Client: What is the starting design, and how does it sit on its target?

The target, a lipocalin-like domain-containing protein from Hymenobacter: MKYLYTTSLLSAALLLTSCGKDSPQPEPQLQGRWHAVSNTAYNFSASGQLISQEETPDNSYYLVITPDSMHYRDIRDGNSWGSNAYTRQGQEISYGRARATIIELTDHTLSLRFQDTGRTPGMPYQEVEDHYSR

The starting nanobody: QVQLQESGGGLVQAGGSLRLSCAASGRISYPNILGWYRQAPGKERELVATITERGSTDYADSVRGRFTIARDNAKNTVYLQMNSLNPEDTAVYYCNAYVWEPPFRGQDDYWGQGTQVTVSS

Structure prediction before any mutation:
């Protein structure tokens, strides 16, 4: 199981020990060019019950993450699909009216889970986790 | 952008059946939920049924067992089969698409203009 890492709890324990130079592992960089691989839609009923989890292959675009923005580009010709500003605090990203959580970030993989913080209450909704590679 | 157009509404006697169709212009290429909502005079719009890309459904209790939602992804069309209709089903029925679109990654709702269903006693 991937969550046997308990990385979140170990991160809290690391704050109680010395955080210093000579870290044994450099942190993977969020910035860069990321190719879309797939997305996972978490589908919820109006009452908030998870009704399905549906993964779909999607390699139609790539994402360019700069220090302050994310840029979506068509894989075929590089045409812009648009961009939006973001800020990051730990594993949480503010991205327009949405919030994203970094679910996985390595040197070669990125998964971002988006929640619409402005959604209409009482309607069915999705959270979408985008999966990237480089 | 997605544009939705409903058809199939009309007048029907109690106990009868109708099938509503909703065609989307273009292809919905992002994760989405398609659905039907209805609004009776003097009431708030309420959920009737939803369906995910792979066919998982959710129904309002008042229509469960009588109504069936289905979708044809190749035609970008969602259907509502309505059986055992009663006068309380009289309403304007709206098609809805709930879609996540880059770059904004927020909820984006598209609504049809509605089709009237009238069930006479």
């Amino acid at each position: 199981m991937k969550y046997l890492y308990t990385t979140s709890l170990l991160s809290a324990a690391l704050l109680l020990t010395s955080c210093g130079k000579d870290s044994p592992q450099p942190e993977p960089q969020l910035q860069g060019r990321w190719h879309a691989v797939s997305n996972t839609a978490y589908n919820f009923s109006a009452s908030g019950q998870l009704i399905s989890q549906e993964e779909t292959p999607d390699n139609s675009y790539y994402l360019v993450i700069t220090p302050d923005s994310m840029h979506y580009r068509d894989i075929r010709d590089g045409n812009s699909w648009g961009s939006n500003a973001y800020t990051r605090q730990g594993q949480e990203i503010s991205y327009g009216r949405a919030r994203a959580t970094i679910i996985e970030l390595t040197d070669h993989t990125l998964s971002l889970r988006f929640q619409d913080t402005g959604r209409t209450p009482g309607m069915p909704y999705q959270e979408v986790e985008d999966h990237y590679s480089r | 952008q997605v544009q939705l157009q409903e058809s199939g509404g009309g007048l029907v006697q109690a106990g009868g059946s109708l099938r509503l169709s909703c065609a989307a212009s273009g292809r919905i290429s992002y994760p989405n939920i398609l659905g039907w909502y209805r609004q009776a005079p003097g009431k708030e719009r309420e959920l009737v049924a939803t369906i995910t890309e792979r066919g998982s459904t959710d129904y309002a209790d008042s229509v469960r067992g009588r109504f069936t939602i289905a979708r044809d992804n190749a035609k970008n069309t969602v259907y509502l089969q309505m059986n055992s209709l009663n006068p309380e089903d009289t309403a304007v029925y709206y098609c809805n698409a709930y879609v996540w679109e880059p770059p904004f990654r927020g909820q984006d709702d598209y609504w049809g203009q509605g089709t009237q269903v009238t069930v006479s006693s």

Consultant: Every structure and binding effect here is computed, not measured. Numbering runs sequentially along each chain, with no antibody scheme. The nanobody lies across the target's strands. Its CDR1 meets target Gln126 and Val128, and its CDR2 meets Asn43 and Glu54. CDR3 reaches an aromatic patch around target Tyr72, Trp81 and Tyr95, while framework residues Tyr37 and Trp111 touch target Met123. Each step edits the parent sequence, meaning the best design so far.

Client: Does P31L make this a better or a worse binder?

Consultant: A far worse binder, by prediction. Pro31 in CDR1 rests against target Asn39 and Val128, whereas leucine finds no stable contact. Binder Asn32 and Arg54 also lose backbone hydrogen bonds to the target, suggesting that the compact ring helps seat the binder.

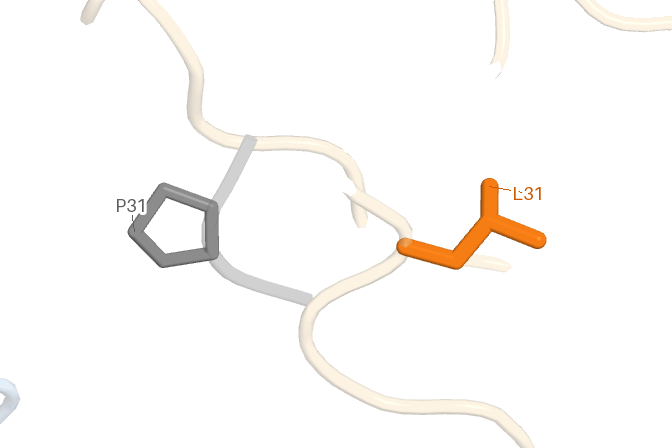
P31L, with the old binder laid onto the new pose, the old side chain gray and the new orange; target residues, blue in close-ups, are too distant to draw. Here and below, any dashes link polar atoms that lie close in one sampled model; a bond that most other predictions lack is treated as absent in the text.

Client: After R54G, does the nanobody bind more or less avidly?

Consultant: Apparently neither; predicted binding is about the same. Arg54 in CDR2 leans on target Glu54 and hydrogen-bonds to the Glu55 backbone. Glycine gives up both but keeps the bond from its own backbone to Glu54, which may be what matters. The parent sequence stays.

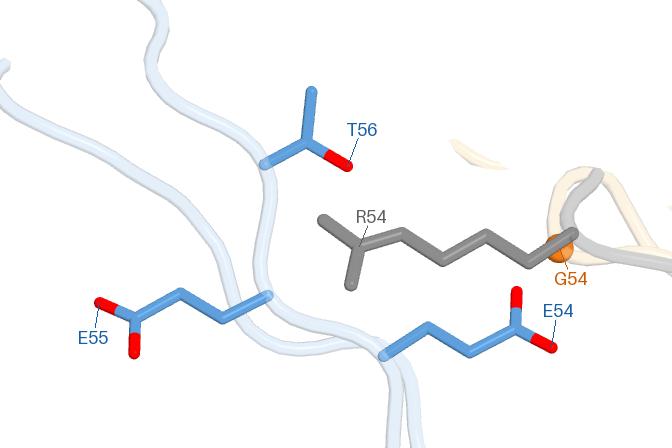
R54G beside target Glu54, Glu55 and Thr56.

Client: Is P102I bad news for binding?

Consultant: No, good news: predicted binding rises. Pro102 in CDR3 touches target Tyr72 and Trp81, and isoleucine reaches Tyr61 as well. A larger hydrophobic side chain plausibly fills this aromatic patch better, even though binder Arg105 loses its hydrogen bond to Tyr61. P102I joins the parent sequence.

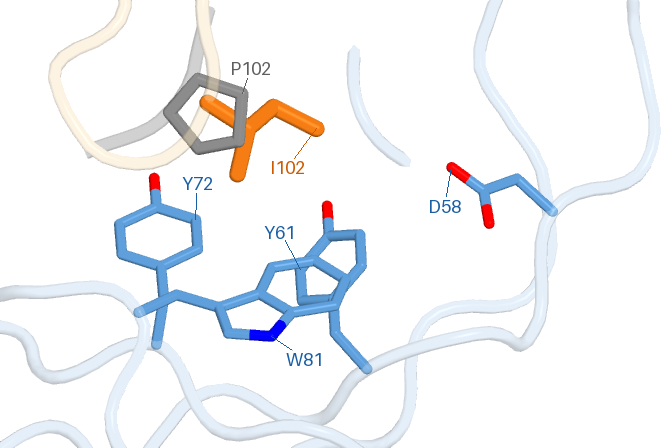
P102I among target Tyr61, Tyr72 and Trp81.

Client: How do you assess Y98P, better or worse?

Consultant: Far worse, in the model. Tyr98 in CDR3 lies against target Tyr125 and Gln126 and hydrogen-bonds to the Gln126 backbone. Proline only grazes Asp116 and Gln126. It has neither the reach nor a hydrogen-bond donor, and it may also strain the base of the loop.

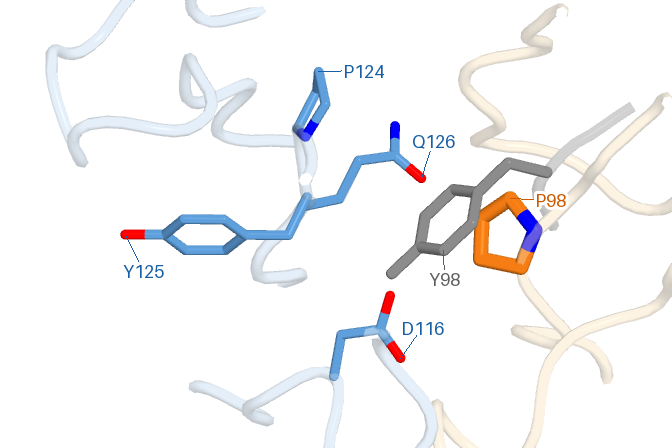
Y98P near target Asp116, Tyr125 and Gln126.

Client: With R105K, is binding tighter or looser?

Consultant: Neither, it seems; the prediction is comparable. Arg105 in CDR3 contacts target Phe114 and forms a salt bridge with Asp130. Lysine preserves both and also touches Tyr72 and Tyr95, so either long, positive side chain appears to serve. The parent sequence keeps arginine.

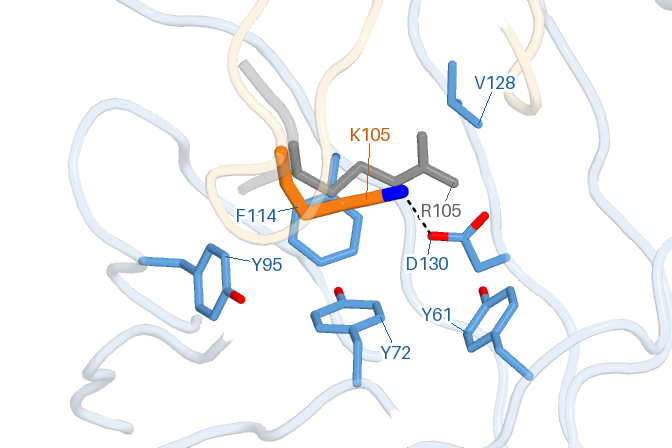
R105K with target Tyr72, Tyr95, Phe114 and Asp130.

Client: Frankly, does P31N hurt?

Consultant: Yes, predicted binding suffers. In this parent sequence, Pro31 touches target Ala41 and Val128. Asparagine keeps Val128, loses Ala41 and adds a hydrogen bond to Asn39. That bond apparently cannot make up for the ring's fit or rigidity.

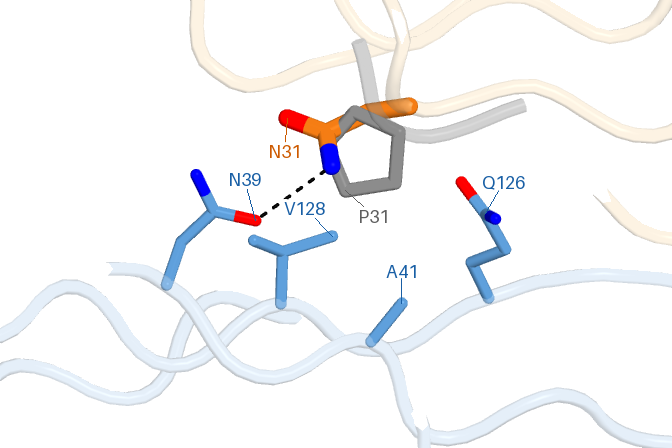
P31N near target Asn39, Ala41 and Val128.

Client: Does P31G give a better binder or a worse one?

Consultant: A much worse one is predicted. Glycine holds neither Ala41 nor Val128 on the target, and over in CDR2, binder Thr52 and Arg54 lose hydrogen bonds to target Glu54. A flexible CDR1 may unsettle the wider interface.

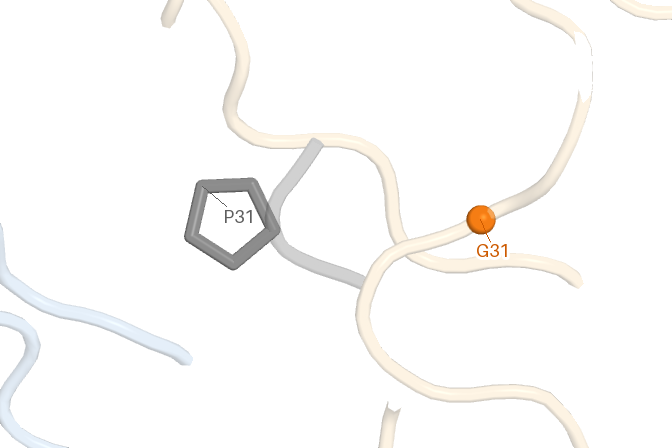
P31G, with the old binder laid onto the new pose and no target residue near enough to draw.

Client: After W100V, does it bind more or less avidly?

Consultant: More avidly, the prediction says. Trp100 in CDR3 spreads over target Phe114, Gln115, Asp116, Gln126 and Val128, while valine retains only Val128. However, binder Phe104 now settles against target Tyr72, Ser83 and Asn84. Removing bulk may let the loop sit more comfortably, so a broad footprint is not always an asset. W100V is carried forward.

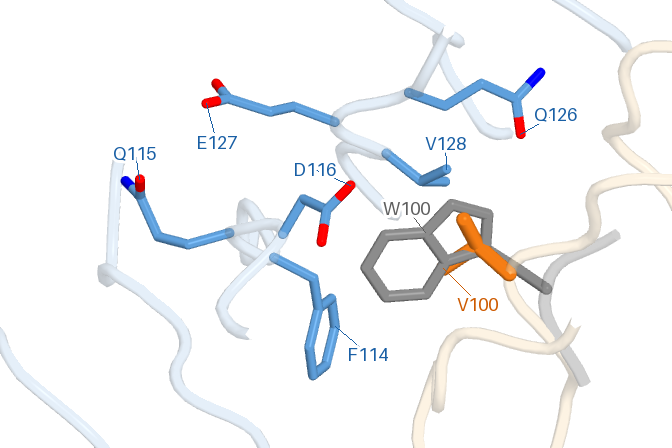
W100V beside target Phe114, Asp116, Gln126 and Val128.

Client: Is T52Y bad news?

Consultant: Yes, modelled binding drops. Thr52 in CDR2 touches target Asn43 and hydrogen-bonds to Glu54. Tyrosine keeps Asn43 and reaches Ile51 and the Phe44 backbone, but gives up the Glu54 bond. Binder Arg54 and Phe104 lose contacts too, so the large ring probably shifts the fit.

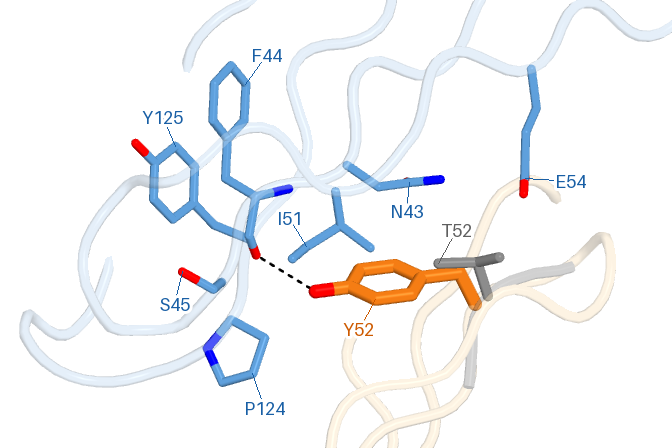
T52Y among target Asn43, Phe44, Ile51 and Glu54.

Client: Does R54T leave the binder better or worse?

Consultant: Far worse, as computed. Threonine still touches and hydrogen-bonds to target Glu54, but the bond from its own backbone is gone, as is the link to Glu55. Since glycine is tolerated, losing arginine's side chain is an unlikely cause. Threonine branches at its beta carbon, next to the backbone, which may disfavor the shape this loop needs.

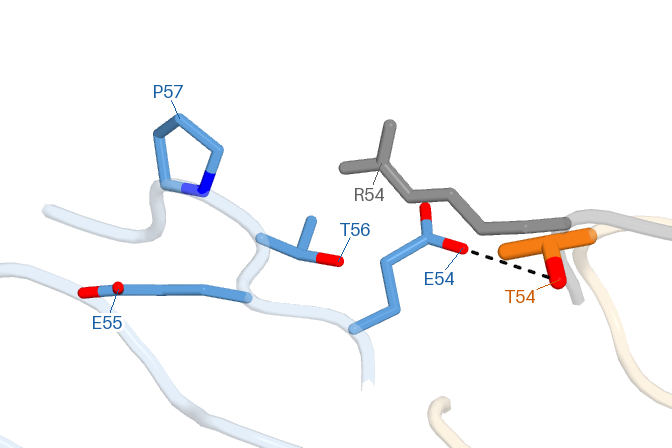
R54T next to target Glu54, Glu55 and Thr56.

Client: Is the grip stronger or weaker after S56R?

Consultant: Apparently neither; it is predicted to be about the same. Ser56 in CDR2 only brushes target Ile51, Ser52 and Glu54. Arginine rests on Ser52 without forming a salt bridge, which suggests a peripheral position. Serine stays.

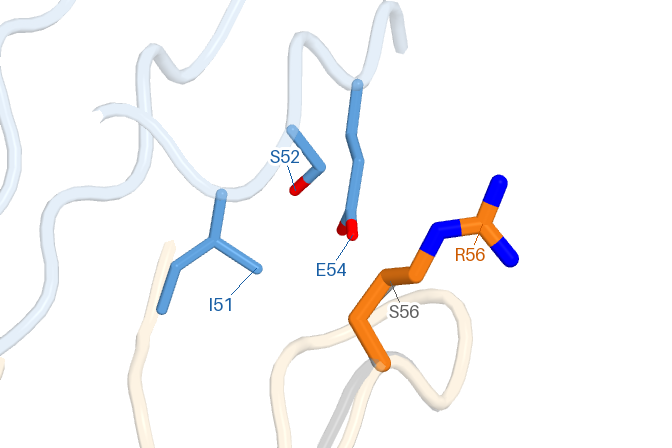
S56R near target Ile51, Ser52 and Glu54.

Client: Does R105Y spell trouble for binding?

Consultant: Yes, binding is expected to weaken. Tyrosine fits among target Tyr72, Tyr95 and Phe114, but replaces arginine's salt bridge to Asp130 with a neutral hydrogen bond. Binder Phe104 also slips off target Tyr72 and Ser83. Lysine's tolerance points to the lost charge, though ring bulk may contribute.

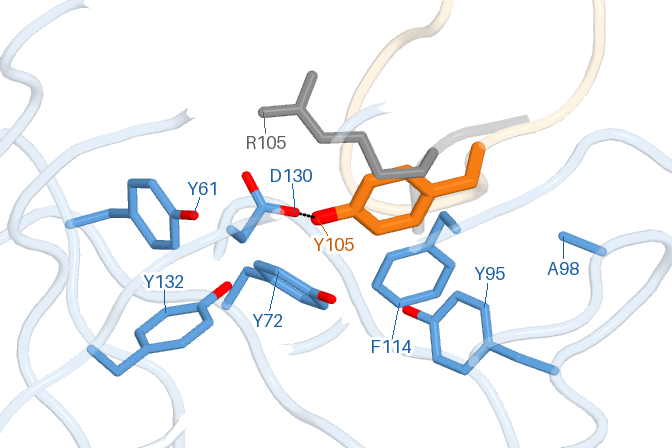
R105Y with target Tyr72, Tyr95, Phe114 and Asp130.

Client: What is your assessment of F104P?

Consultant: A worse binder, by prediction. Phe104 in CDR3 covers target Tyr72, Gly82, Ser83, Asn84 and Tyr95, while proline keeps only Tyr72 and Gly82. Binder Ile102 also loses its aromatic partners. A proline directly after binder Pro103 probably reshapes the loop tip.

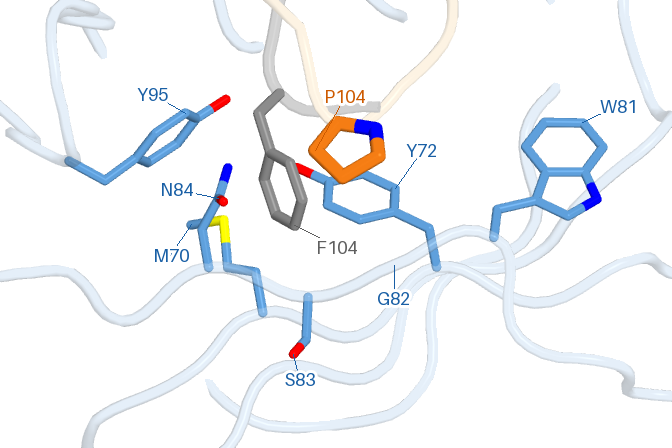
F104P facing target Tyr72, Gly82, Ser83, Asn84 and Tyr95.

Client: After P31D, is binding more or less avid?

Consultant: Much less avid, the model indicates. Of proline's current target partners, Ala41, Gln126 and Val128, aspartate keeps only Val128, and binder Phe104 loses target Tyr72 and Tyr95. Beyond the loss of the ring, a negative charge beside a hydrophobic valine is probably costly.

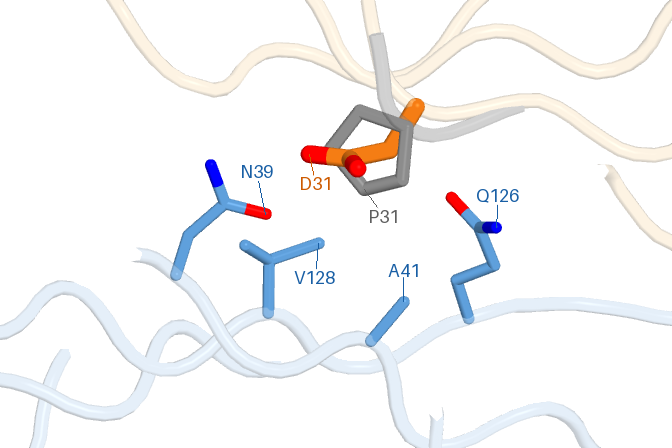
P31D near target Ala41, Gln126 and Val128.

Client: Plainly, is R54V bad for binding?

Consultant: Yes, predicted binding falls sharply. Valine still touches target Glu54 but loses both hydrogen bonds, the one to Glu54 and the one to Glu55. It shares threonine's branched shape without its hydroxyl, which supports shape over polarity as the explanation.

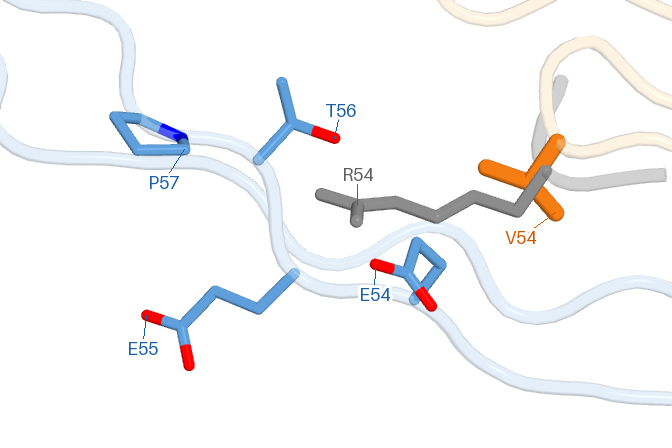
R54V beside target Glu54, Glu55 and Thr56.

Client: And does R54M make a better or a worse binder?

Consultant: Neither; it stays comparable in the prediction. Methionine loses the link to target Glu55 but keeps the contact with Glu54 and the backbone hydrogen bond to it. That bond survives with arginine, glycine and methionine, none of them beta-branched, so positive charge looks dispensable. The parent sequence is unchanged.

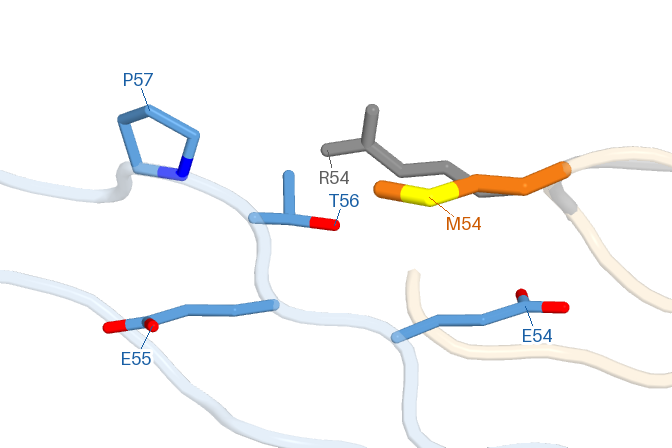
R54M alongside target Glu54, Glu55 and Thr56.

Client: Does Y98R make binding more or less avid?

Consultant: More avid, it is predicted. In this parent sequence, Tyr98 hydrogen-bonds to target Asp116 and lies against Tyr125 and Gln126. Arginine instead runs along Met123 and Pro124 and hydrogen-bonds to the Pro124 backbone. Its long chain and donor-rich tip seem to suit that target loop. Binder Pro103 also gains contact with target Gly82 and Ser83. Y98R is kept.

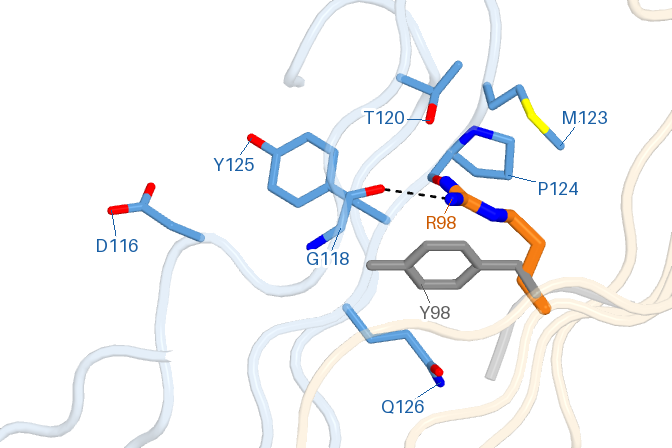
Y98R with target Asp116, Met123, Pro124, Tyr125 and Gln126.

Client: Is Q107R bad news for binding?

Consultant: Yes, computed binding declines. Gln107 in CDR3 hydrogen-bonds to the backbone of target Gln126. Arginine trades that for a salt bridge to Asp116 and a bond to the Gly118 backbone, while binder Val100 loses Gln126. The new contacts look favorable, so they do not readily explain the decline.

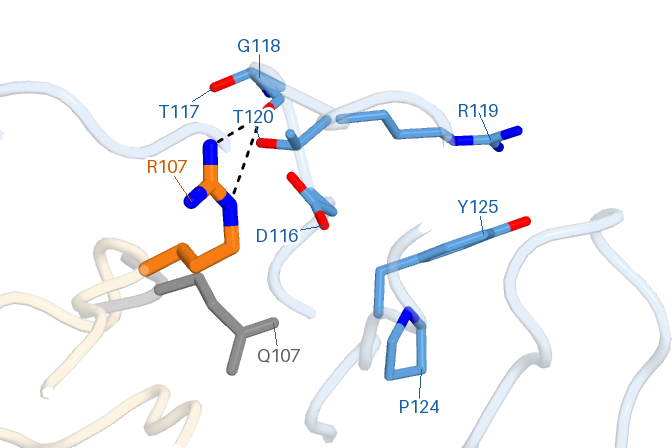
Q107R near target Asp116 and Gly118.

Client: Which design comes out best overall?

Consultant: The one carrying P102I, W100V and Y98R, all in CDR3. It is predicted to bind far better than the start, with a confidently modelled interface.

Its sequence: QVQLQESGGGLVQAGGSLRLSCAASGRISYPNILGWYRQAPGKERELVATITERGSTDYADSVRGRFTIARDNAKNTVYLQMNSLNPEDTAVYYCNARVVEIPFRGQDDYWGQGTQVTVSS

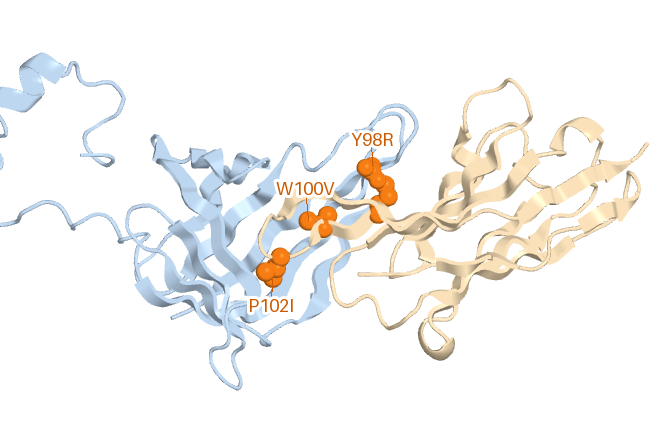
The final complex, target pale blue and binder pale orange, with side chains that differ from the start as orange spheres.

Client: So what does this target want from a binder?

Consultant: In CDR3, the predictions favor arginine at 98 along target Met123 and Pro124, a compact hydrophobic residue at 100 against Val128, and isoleucine at 102 among Tyr61, Tyr72 and Trp81. They favor keeping binder Phe104 and Gln107, with arginine or lysine at 105 to pair with target Asp130.

Elsewhere on the binder, they prefer proline at 31, the small hydroxyl-bearing threonine at 52, and a residue at 54 that preserves the backbone hydrogen bond to target Glu54. Position 56 accepts serine or arginine. They argue against replacing Pro31, against beta-branching at 54, against proline at 98 or 104, and against tyrosine at 52 or 105. A new contact, even a salt bridge, does not guarantee a predicted gain, so the fit of the whole loop deserves as much attention as the edited side chain.